# Mutating a nanobody against a MoaD/ThiS family protein

A helical proline, with leucines and acidic residues nearby, marks the binding site on this target, a MoaD/ThiS family protein from Myxococcia. The binder is a 121-residue nanobody. All structures and binding effects here are computed, not measured in a laboratory.

Target sequence: MRVGFYATLRKIVGTKYVEFPFSEEPALRQVIDAVLLAYPELSDELLDESGEFSHRIHLMVDGRSSKWLPGGLDTVVTTDQTIEFFPAVAGG

Starting nanobody: EVQLVESGGGLVQPGGSLRLSCAASGSILSIYIQAWYRQAPGKGRELVAGIFSSGIAEYADSVKGRFTISRDNAKNTLYLQMNSLRPEDTAVYYCAFIASSRSHPRGRTYWGQGTLVTVSS

Structure prediction before any mutation:
Amino acid sequence: MRVGFYATLRKIVGTKYVEFPFSEEPALRQVIDAVLLAYPELSDELLDESGEFSHRIHLMVDGRSSKWLPGGLDTVVTTDQTIEFFPAVAGG
Amino acid sequence: EVQLVESGGGLVQPGGSLRLSCAASGSILSIYIQAWYRQAPGKGRELVAGIFSSGIAEYADSVKGRFTISRDNAKNTLYLQMNSLRPEDTAVYYCAFIASSRSHPRGRTYWGQGTLVTVSS
Repeated sequence: MRVGFYATLRKIVGTKYVEFPFSEEPALRQVIDAVLLAYPELSDELLDESGEFSHRIHLMVDGRSSKWLPGGLDTVVTTDQTIEFFPAVAGG
Repeated sequence: EVQLVESGGGLVQPGGSLRLSCAASGSILSIYIQAWYRQAPGKGRELVAGIFSSGIAEYADSVKGRFTISRDNAKNTLYLQMNSLRPEDTAVYYCAFIASSRSHPRGRTYWGQGTLVTVSS
């Protein structure tokens, strides 16, 4: 599964795209967990004050925001999709 | 402030075992991920094993079946049982907690100082 990182997240990871292996099709929550395990330095950017995924980060599935998907972060994705983390740096 | 202290490293022969411990002190509010990483001389840091808040554990392929991650939530202590050690396991082992604390409620990664494991005959 290809996972992309933008802006400050890309600088922390050191590259735009990273391949993440999953033995079965993951939910978006599981993708977030795998990313944090691989790149623990992302924790300050990806987590909010309660330790939950920050609403200040857009999580995109093949270019569509996960907030418009019916299952939100529980949405199961396929290994041929591209998942992208994009910080919401301004305005909304 | 949160501090992590590793212990249990040392010199061991191939095929031997060691148990690493990582004790956290300070005002931890919640823990999201606890993990062990290692860094061999001249190499980058690599994941060894991690455990999520759910209790699910993940392992690097190179250590599956030989290493076991575990924790004692009451003591905020993380463990790594290392069995069937090989020379390629030689590295400095670091623990990390992704957690929120009283002084940093947003959450951040806390690192230990590292403990050396040397596997040599």

Numbering runs sequentially along each chain, not by an antibody scheme. Residues belong to the binder unless marked as the target's.

At the start, Tyr37, Ile98, Thr109 and Trp111 surround that proline, target Pro40. Ile33 rests against target Leu36 and Leu37, and Arg45 forms a salt bridge with target Glu41. Each mutant is compared with the working design, the best so far.

## 1. Tyr32Arg

True or false: Tyr32Arg is predicted to loosen binding?

Result: False; predicted binding is tighter, and the mutation is kept. In CDR1, tyrosine hydrogen-bonds to target Asp33. Arginine makes a salt bridge instead and still lies against target Leu36 and Leu47. Adding charge pairing without sacrificing packing probably explains the gain.

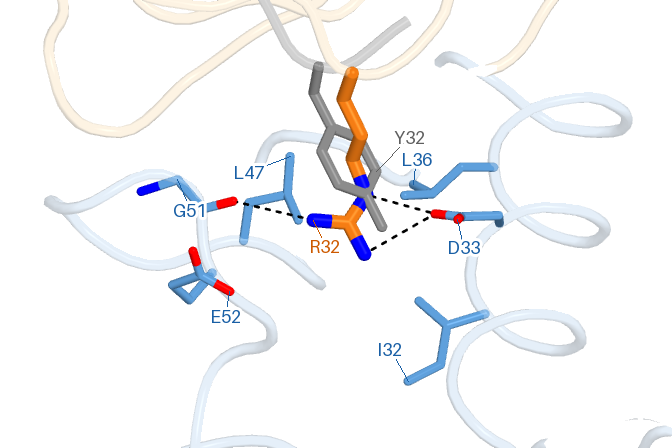
Tyr32Arg, old side chain gray and new orange, with target Asp33, Leu36 and Leu47 in blue. Each close-up shows one of several predicted models, with close polar atoms joined by dashes; a bond that most other predictions lack is treated as absent in the text.

## 2. Ser100Thr

Is Ser100Thr harmful or helpful?

Result: Helpful, by prediction, so it joins the working design. The CDR3 serine has no lasting contact, whereas threonine, with its extra methyl group, meets target Ser50. Gly107 also gains a backbone hydrogen bond with target Asp48. These gains seem to outweigh contacts lost by Ile33 and Arg106.

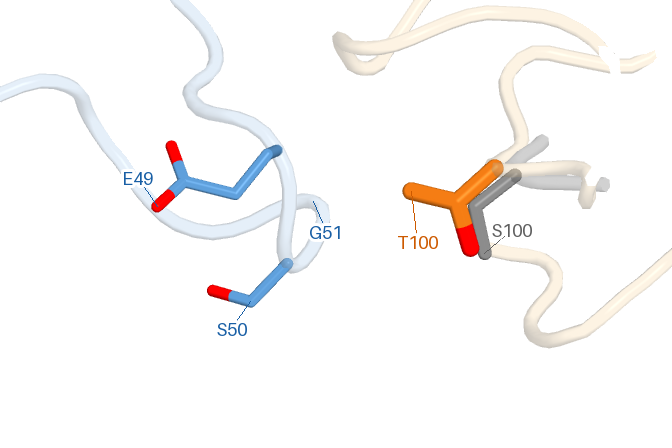
Ser100Thr beside target Glu49, Ser50 and Gly51.

## 3. Ser30Lys, Ile33Arg, Arg106Asn and Gly107His

Do these mutations together strengthen, weaken or preserve binding?

Result: They greatly weaken predicted binding and are dropped. No reliable pose emerges. In CDR1, a charge replaces Ile33's nonpolar contact with target Leu36; in CDR3, bulk arrives where Gly107 meets target Asp48. Either could matter, but this mutant isolates neither.

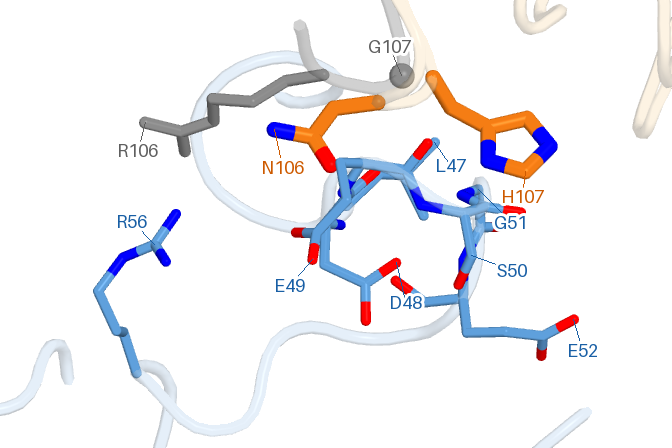
Gly107His and Arg106Asn, overlaid on the earlier pose, near target Asp48, Glu49 and Arg56.

## 4. Ile56Ser

What is the expected outcome of Ile56Ser?

Result: Probably unchanged binding, so the working design stays. Neither side chain at this CDR2 position holds a contact with the target, which may explain the indifference.

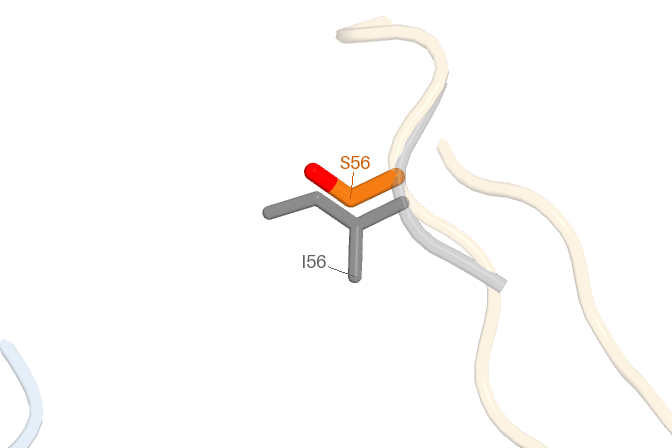
Ile56Ser, with no target residue close enough to draw.

## 5. Arg32Lys

Does the Arg32Lys mutant bind more tightly or more loosely?

Result: More loosely, as modelled, so arginine stays. Lysine keeps the salt bridge to target Asp33 and the leucine packing, but lacks the hydrogen bond that arginine now makes to the backbone of target Gly51. Thr100 also leaves target Serine 50. Arginine's branched, hydrogen-bonding tip apparently offers more than charge.

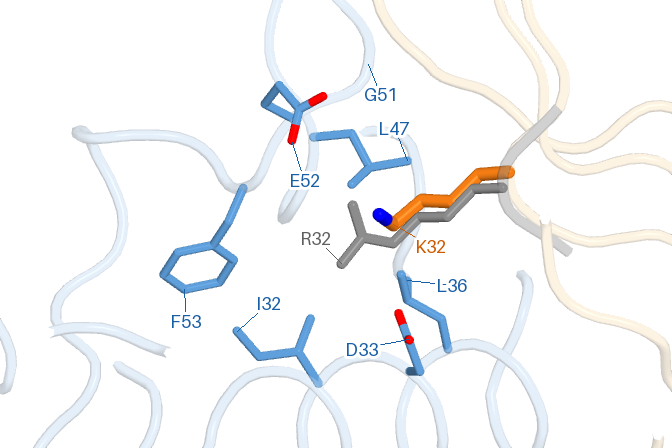
Arg32Lys with target Asp33, Leu36, Leu47 and Gly51.

## 6. Arg106Phe

What does Arg106Phe do to binding?

Result: It leaves predicted binding about the same and is not kept. This CDR3 arginine hydrogen-bonds to the backbone of target Asp44 but sits near another positive charge, target Arg56. Phenylalanine loses the bond and rests against that arginine, so relief from repulsion may offset the loss.

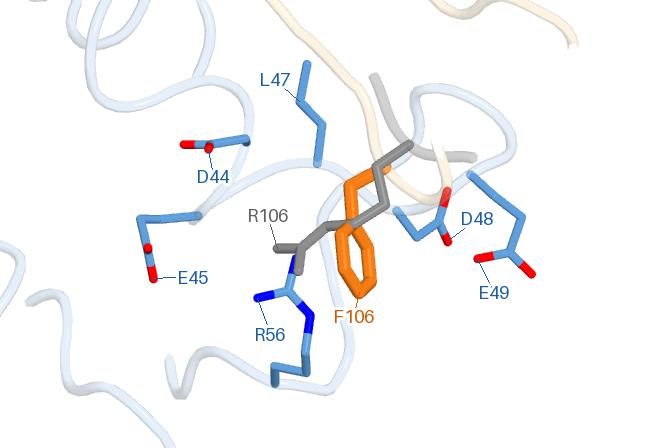
Arg106Phe with target Asp44, Asp48 and Arg56.

## 7. Arg32Phe

True or false: Arg32Phe is predicted to loosen binding?

Result: True, by a large margin, and arginine stays. Phenylalanine still touches target Leu47 but gives up target Asp33, Leu36 and Gly51. A nonpolar ring supplies neither salt bridge nor hydrogen bond, a likely reason it fares worse than lysine.

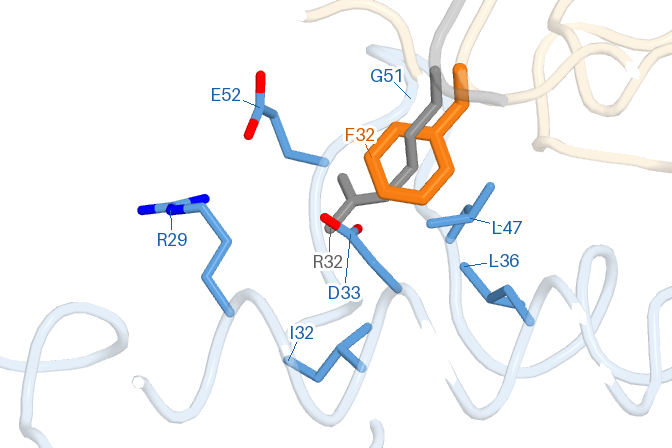
Arg32Phe with target Asp33, Leu36, Leu47 and Gly51.

## 8. Ser30Thr

Is Ser30Thr harmful or helpful?

Result: Neither, by prediction, and serine stays. Both small hydroxyl side chains merely graze target Ser50 from CDR1, so the added methyl seems to have little to do.

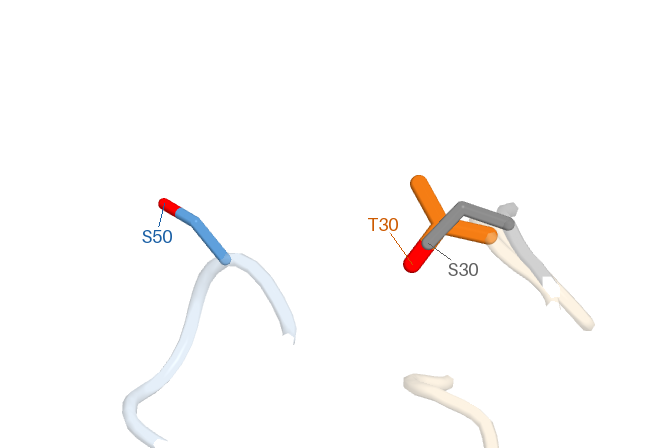
Ser30Thr beside target Ser50.

## 9. Phe52Gln

Does Phe52Gln strengthen, weaken or preserve binding?

Result: It weakens computed binding and is dropped. The CDR2 ring lies against target Asp33 and Leu37; glutamine reaches only the aspartate. Thr100 also loses target Ser50. New hydrogen bonds from Ser53 to target Asp33 apparently fail to compensate in this design.

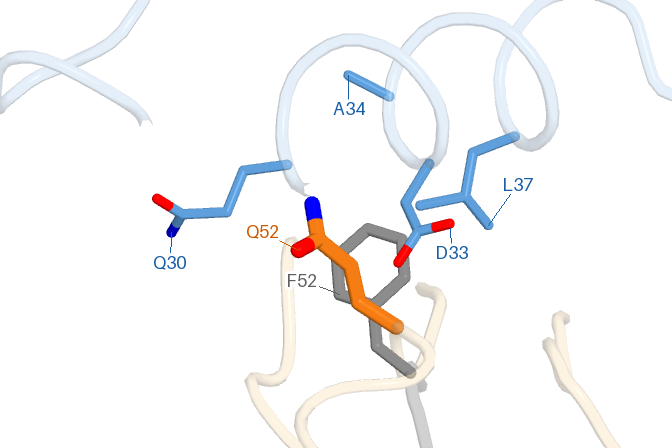
Phe52Gln with target Gln30, Asp33, Ala34 and Leu37.

## 10. Gly107His

What is the expected outcome of Gly107His?

Result: Binding is expected to fall sharply, so glycine stays. The backbone hydrogen bond with target Asp48 disappears, and histidine finds no stable partner. Ile33, Phe52 and Ile98 lose some packing, although Arg102 and Arg108 gain salt bridges to target Asp44. Having no side chain probably lets glycine bring CDR3 close to the target loop.

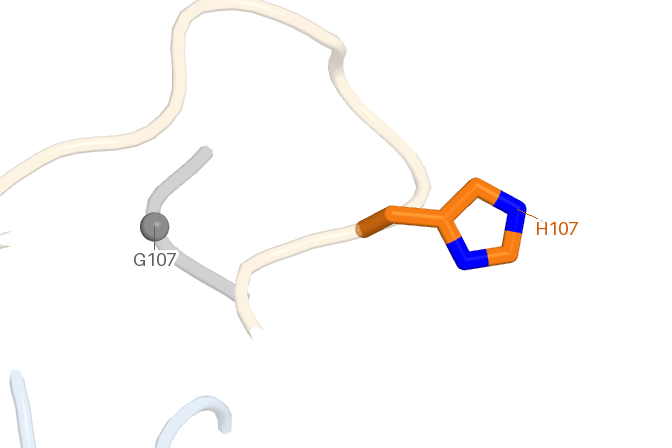
Gly107His, with the old binder overlaid on the new pose and no target residue close enough to draw.

## 11. Ser30Tyr, Arg32Lys, Gly50Arg and Gly107Lys

Does this mutant bind more tightly or more loosely?

Result: Far more loosely, by prediction, and it is discarded. The model cannot place it with confidence. Arg32Lys is already unfavorable alone, and long side chains replace glycines beside target Leu37 and Asp48. Crowding is plausible, but each mutation's share is unknown.

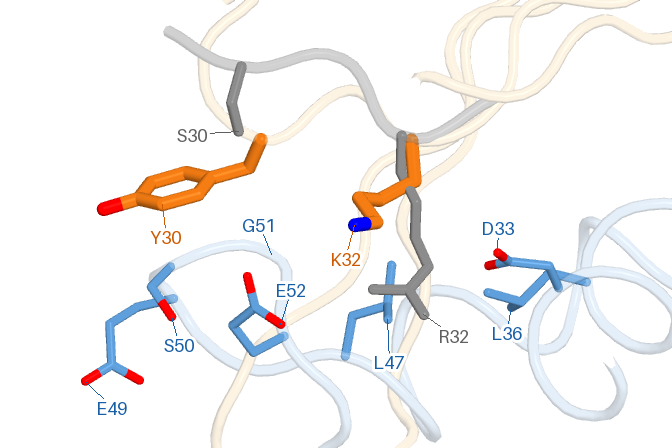
Arg32Lys and Ser30Tyr, overlaid on the earlier pose, near target Asp33, Leu47 and Ser50.

## 12. Ile33Gly

What does Ile33Gly do to binding?

Result: It severely impairs predicted binding and is dropped. Isoleucine presses against target Asp33 and Leu36; with glycine, no dependable pose remains. Removing the side chain probably leaves a gap against the helix and may make CDR1 floppier.

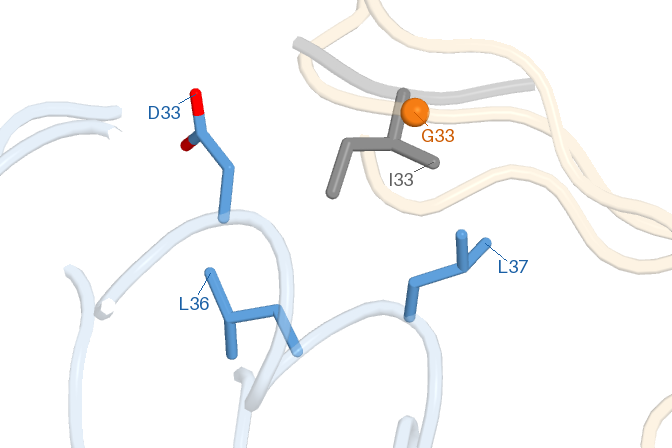
Ile33Gly with target Asp33, Leu36 and Leu37.

## 13. Arg106His

True or false: Arg106His is predicted to loosen binding?

Result: False; modelled binding is roughly equal, and arginine stays. Histidine touches target Asp44 and Asp48, shedding both the hydrogen bond and the like-charge pairing with target Arg56. As with phenylalanine, these changes may cancel.

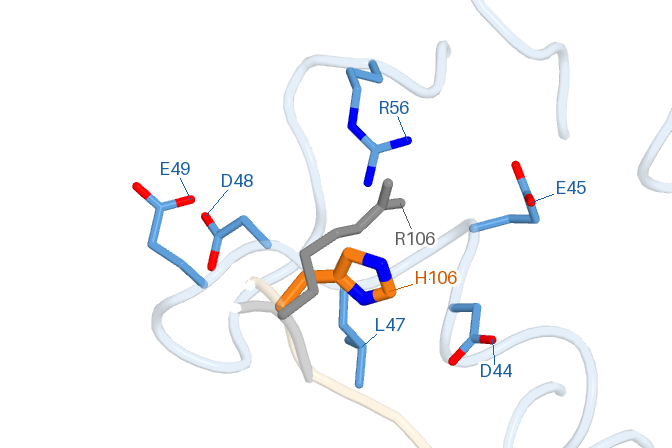
Arg106His with target Asp44, Asp48 and Arg56.

## 14. Gln34Met, Ile56Ser, Ser103Gly and Arg108His

Is this combination harmful or helpful?

Result: Helpful, by prediction, and all four mutations carry forward. In CDR3, Arg108 only brushes target Ser43 and Asp44, whereas histidine packs against and hydrogen-bonds to that aspartate. Arg106 gains a salt bridge to target Glu45 and Gly107 a backbone bond with target Leu47, while Arg32 loses target Leu36. Positions 34, 56 and 103 make no lasting contact before or after, but could influence loop shape, so His108 cannot take sole credit.

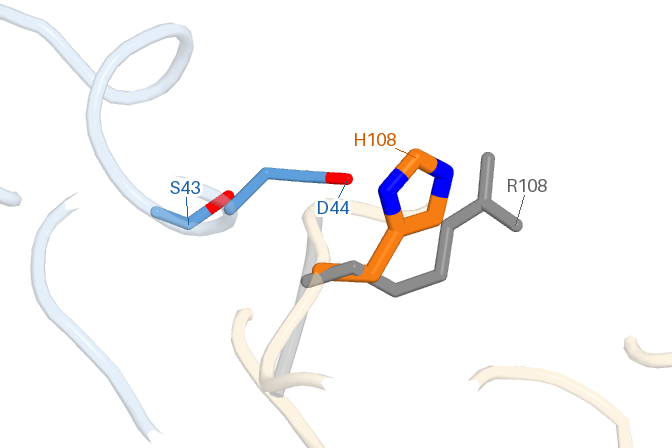
Arg108His beside target Ser43 and Asp44.

## 15. Phe52Asn

Does Phe52Asn strengthen, weaken or preserve binding?

Result: It preserves computed binding but is not adopted. Asparagine only skims target Asp33 and loses target Leu37, which Ile33 picks up. Ile33 does the same with glutamine, so the contacts do not explain the different outcomes; the changed working design may matter.

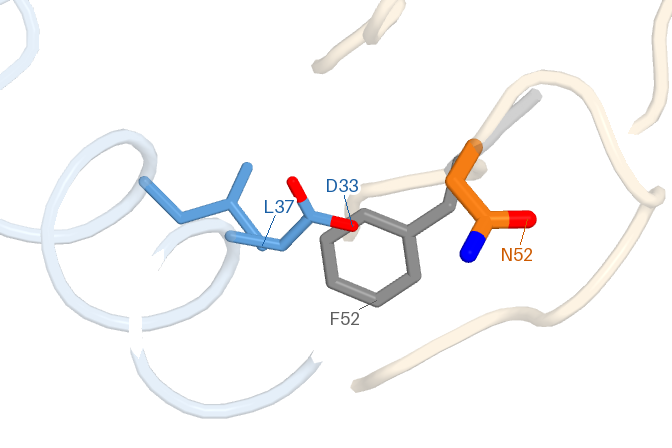
Phe52Asn with target Asp33 and Leu37.

## 16. Phe52Lys

What is the expected outcome of Phe52Lys?

Result: Probably unchanged binding, and phenylalanine stays. Lysine exchanges contact with target Leu37 for a salt bridge to target Asp33, while Ile33 again covers the leucine. The trade appears even.

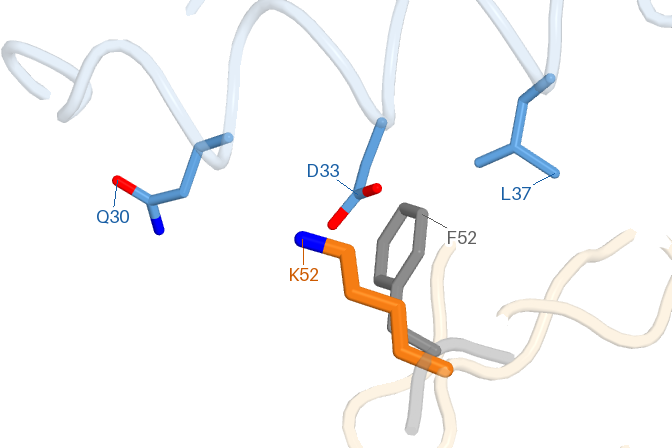
Phe52Lys with target Gln30, Asp33 and Leu37.

## 17. Gly50Ser

Does the Gly50Ser mutant bind more tightly or more loosely?

Result: Neither; it is predicted to bind about as well, and glycine stays. Serine turns a glancing CDR2 contact with target Leu37 into packing. However, Ile33 loses target Leu36 and Ile98 loses target Pro40, suggesting that contacts shift without net gain.

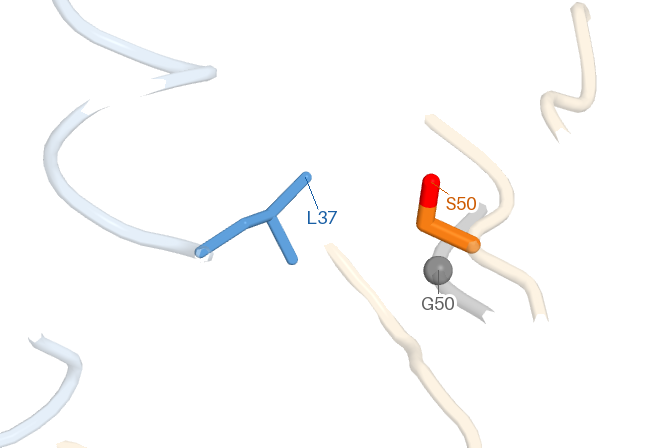
Gly50Ser beside target Leu37.

## 18. Ser30Tyr, Gly50Trp, Glu58Leu and His108Tyr

What do these mutations do to binding?

Result: They greatly impair predicted binding and are dropped. No convincing pose is found. Tryptophan may crowd target Leu37, and replacing His108 may cost its bond to target Asp44, but neither mutation is tested alone.

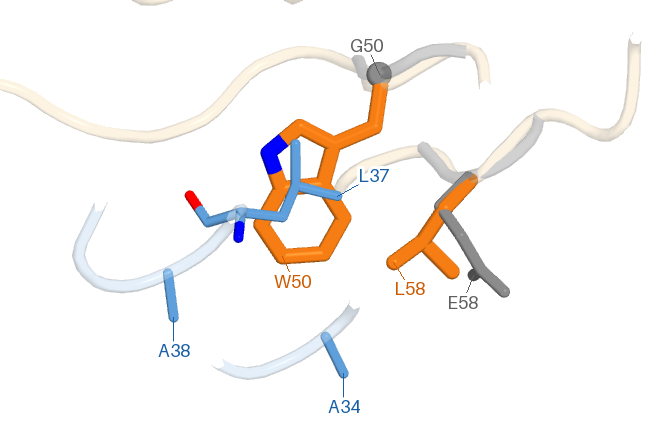
Gly50Trp and Glu58Leu, overlaid on the earlier pose, near target Ala34, Leu37 and Ala38.

## The final design

Mutant 14 is the best overall, carrying Tyr32Arg, Gln34Met, Ile56Ser, Ser100Thr, Ser103Gly and Arg108His. Its predicted binding is far better than the starting nanobody's, and its interface is modelled with confidence.

Final sequence: EVQLVESGGGLVQPGGSLRLSCAASGSILSIRIMAWYRQAPGKGRELVAGIFSSGSAEYADSVKGRFTISRDNAKNTLYLQMNSLRPEDTAVYYCAFIATSRGHPRGHTYWGQGTLVTVSS

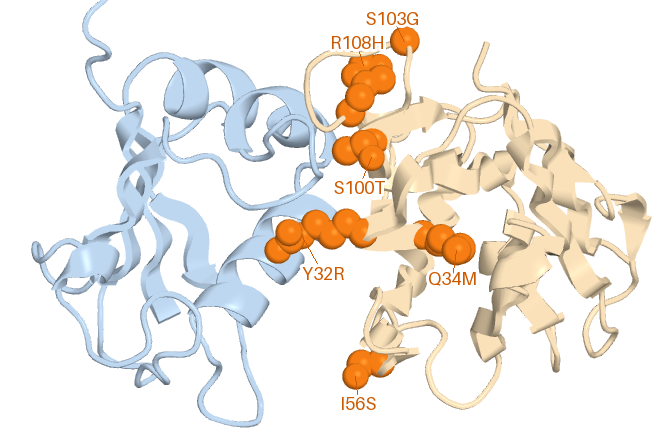
The final complex, target pale blue and binder pale orange, with side chains that differ from the start as orange spheres.

## What this target wants from a binder

In CDR1, the predictions favor arginine at 32, reaching both target Asp33 and the backbone of target Gly51, and a nonpolar side chain such as isoleucine at 33, against target Leu36.

In CDR3, they favor threonine at 100 against target Ser50, and glycine at 107 for backbone pairing with target Leu47 and Asp48. Histidine at 108 appears to suit target Asp44, though its support comes from a combined mutant. Tyr37, Ile98, Thr109 and Trp111 around target Pro40, and Arg45 opposite target Glu41, remain in the final interface but are untested.

Positions 56 and 106 tolerate the alternatives tried singly, and 30 and 50 accept small hydroxyl side chains. Position 52 accepts asparagine or lysine in the final design, although glutamine is unfavorable earlier. The predictions argue against lysine or phenylalanine at 32, glycine at 33 and bulk at 107. Large residues at 30 and 50 are suspect, but only from combined mutants.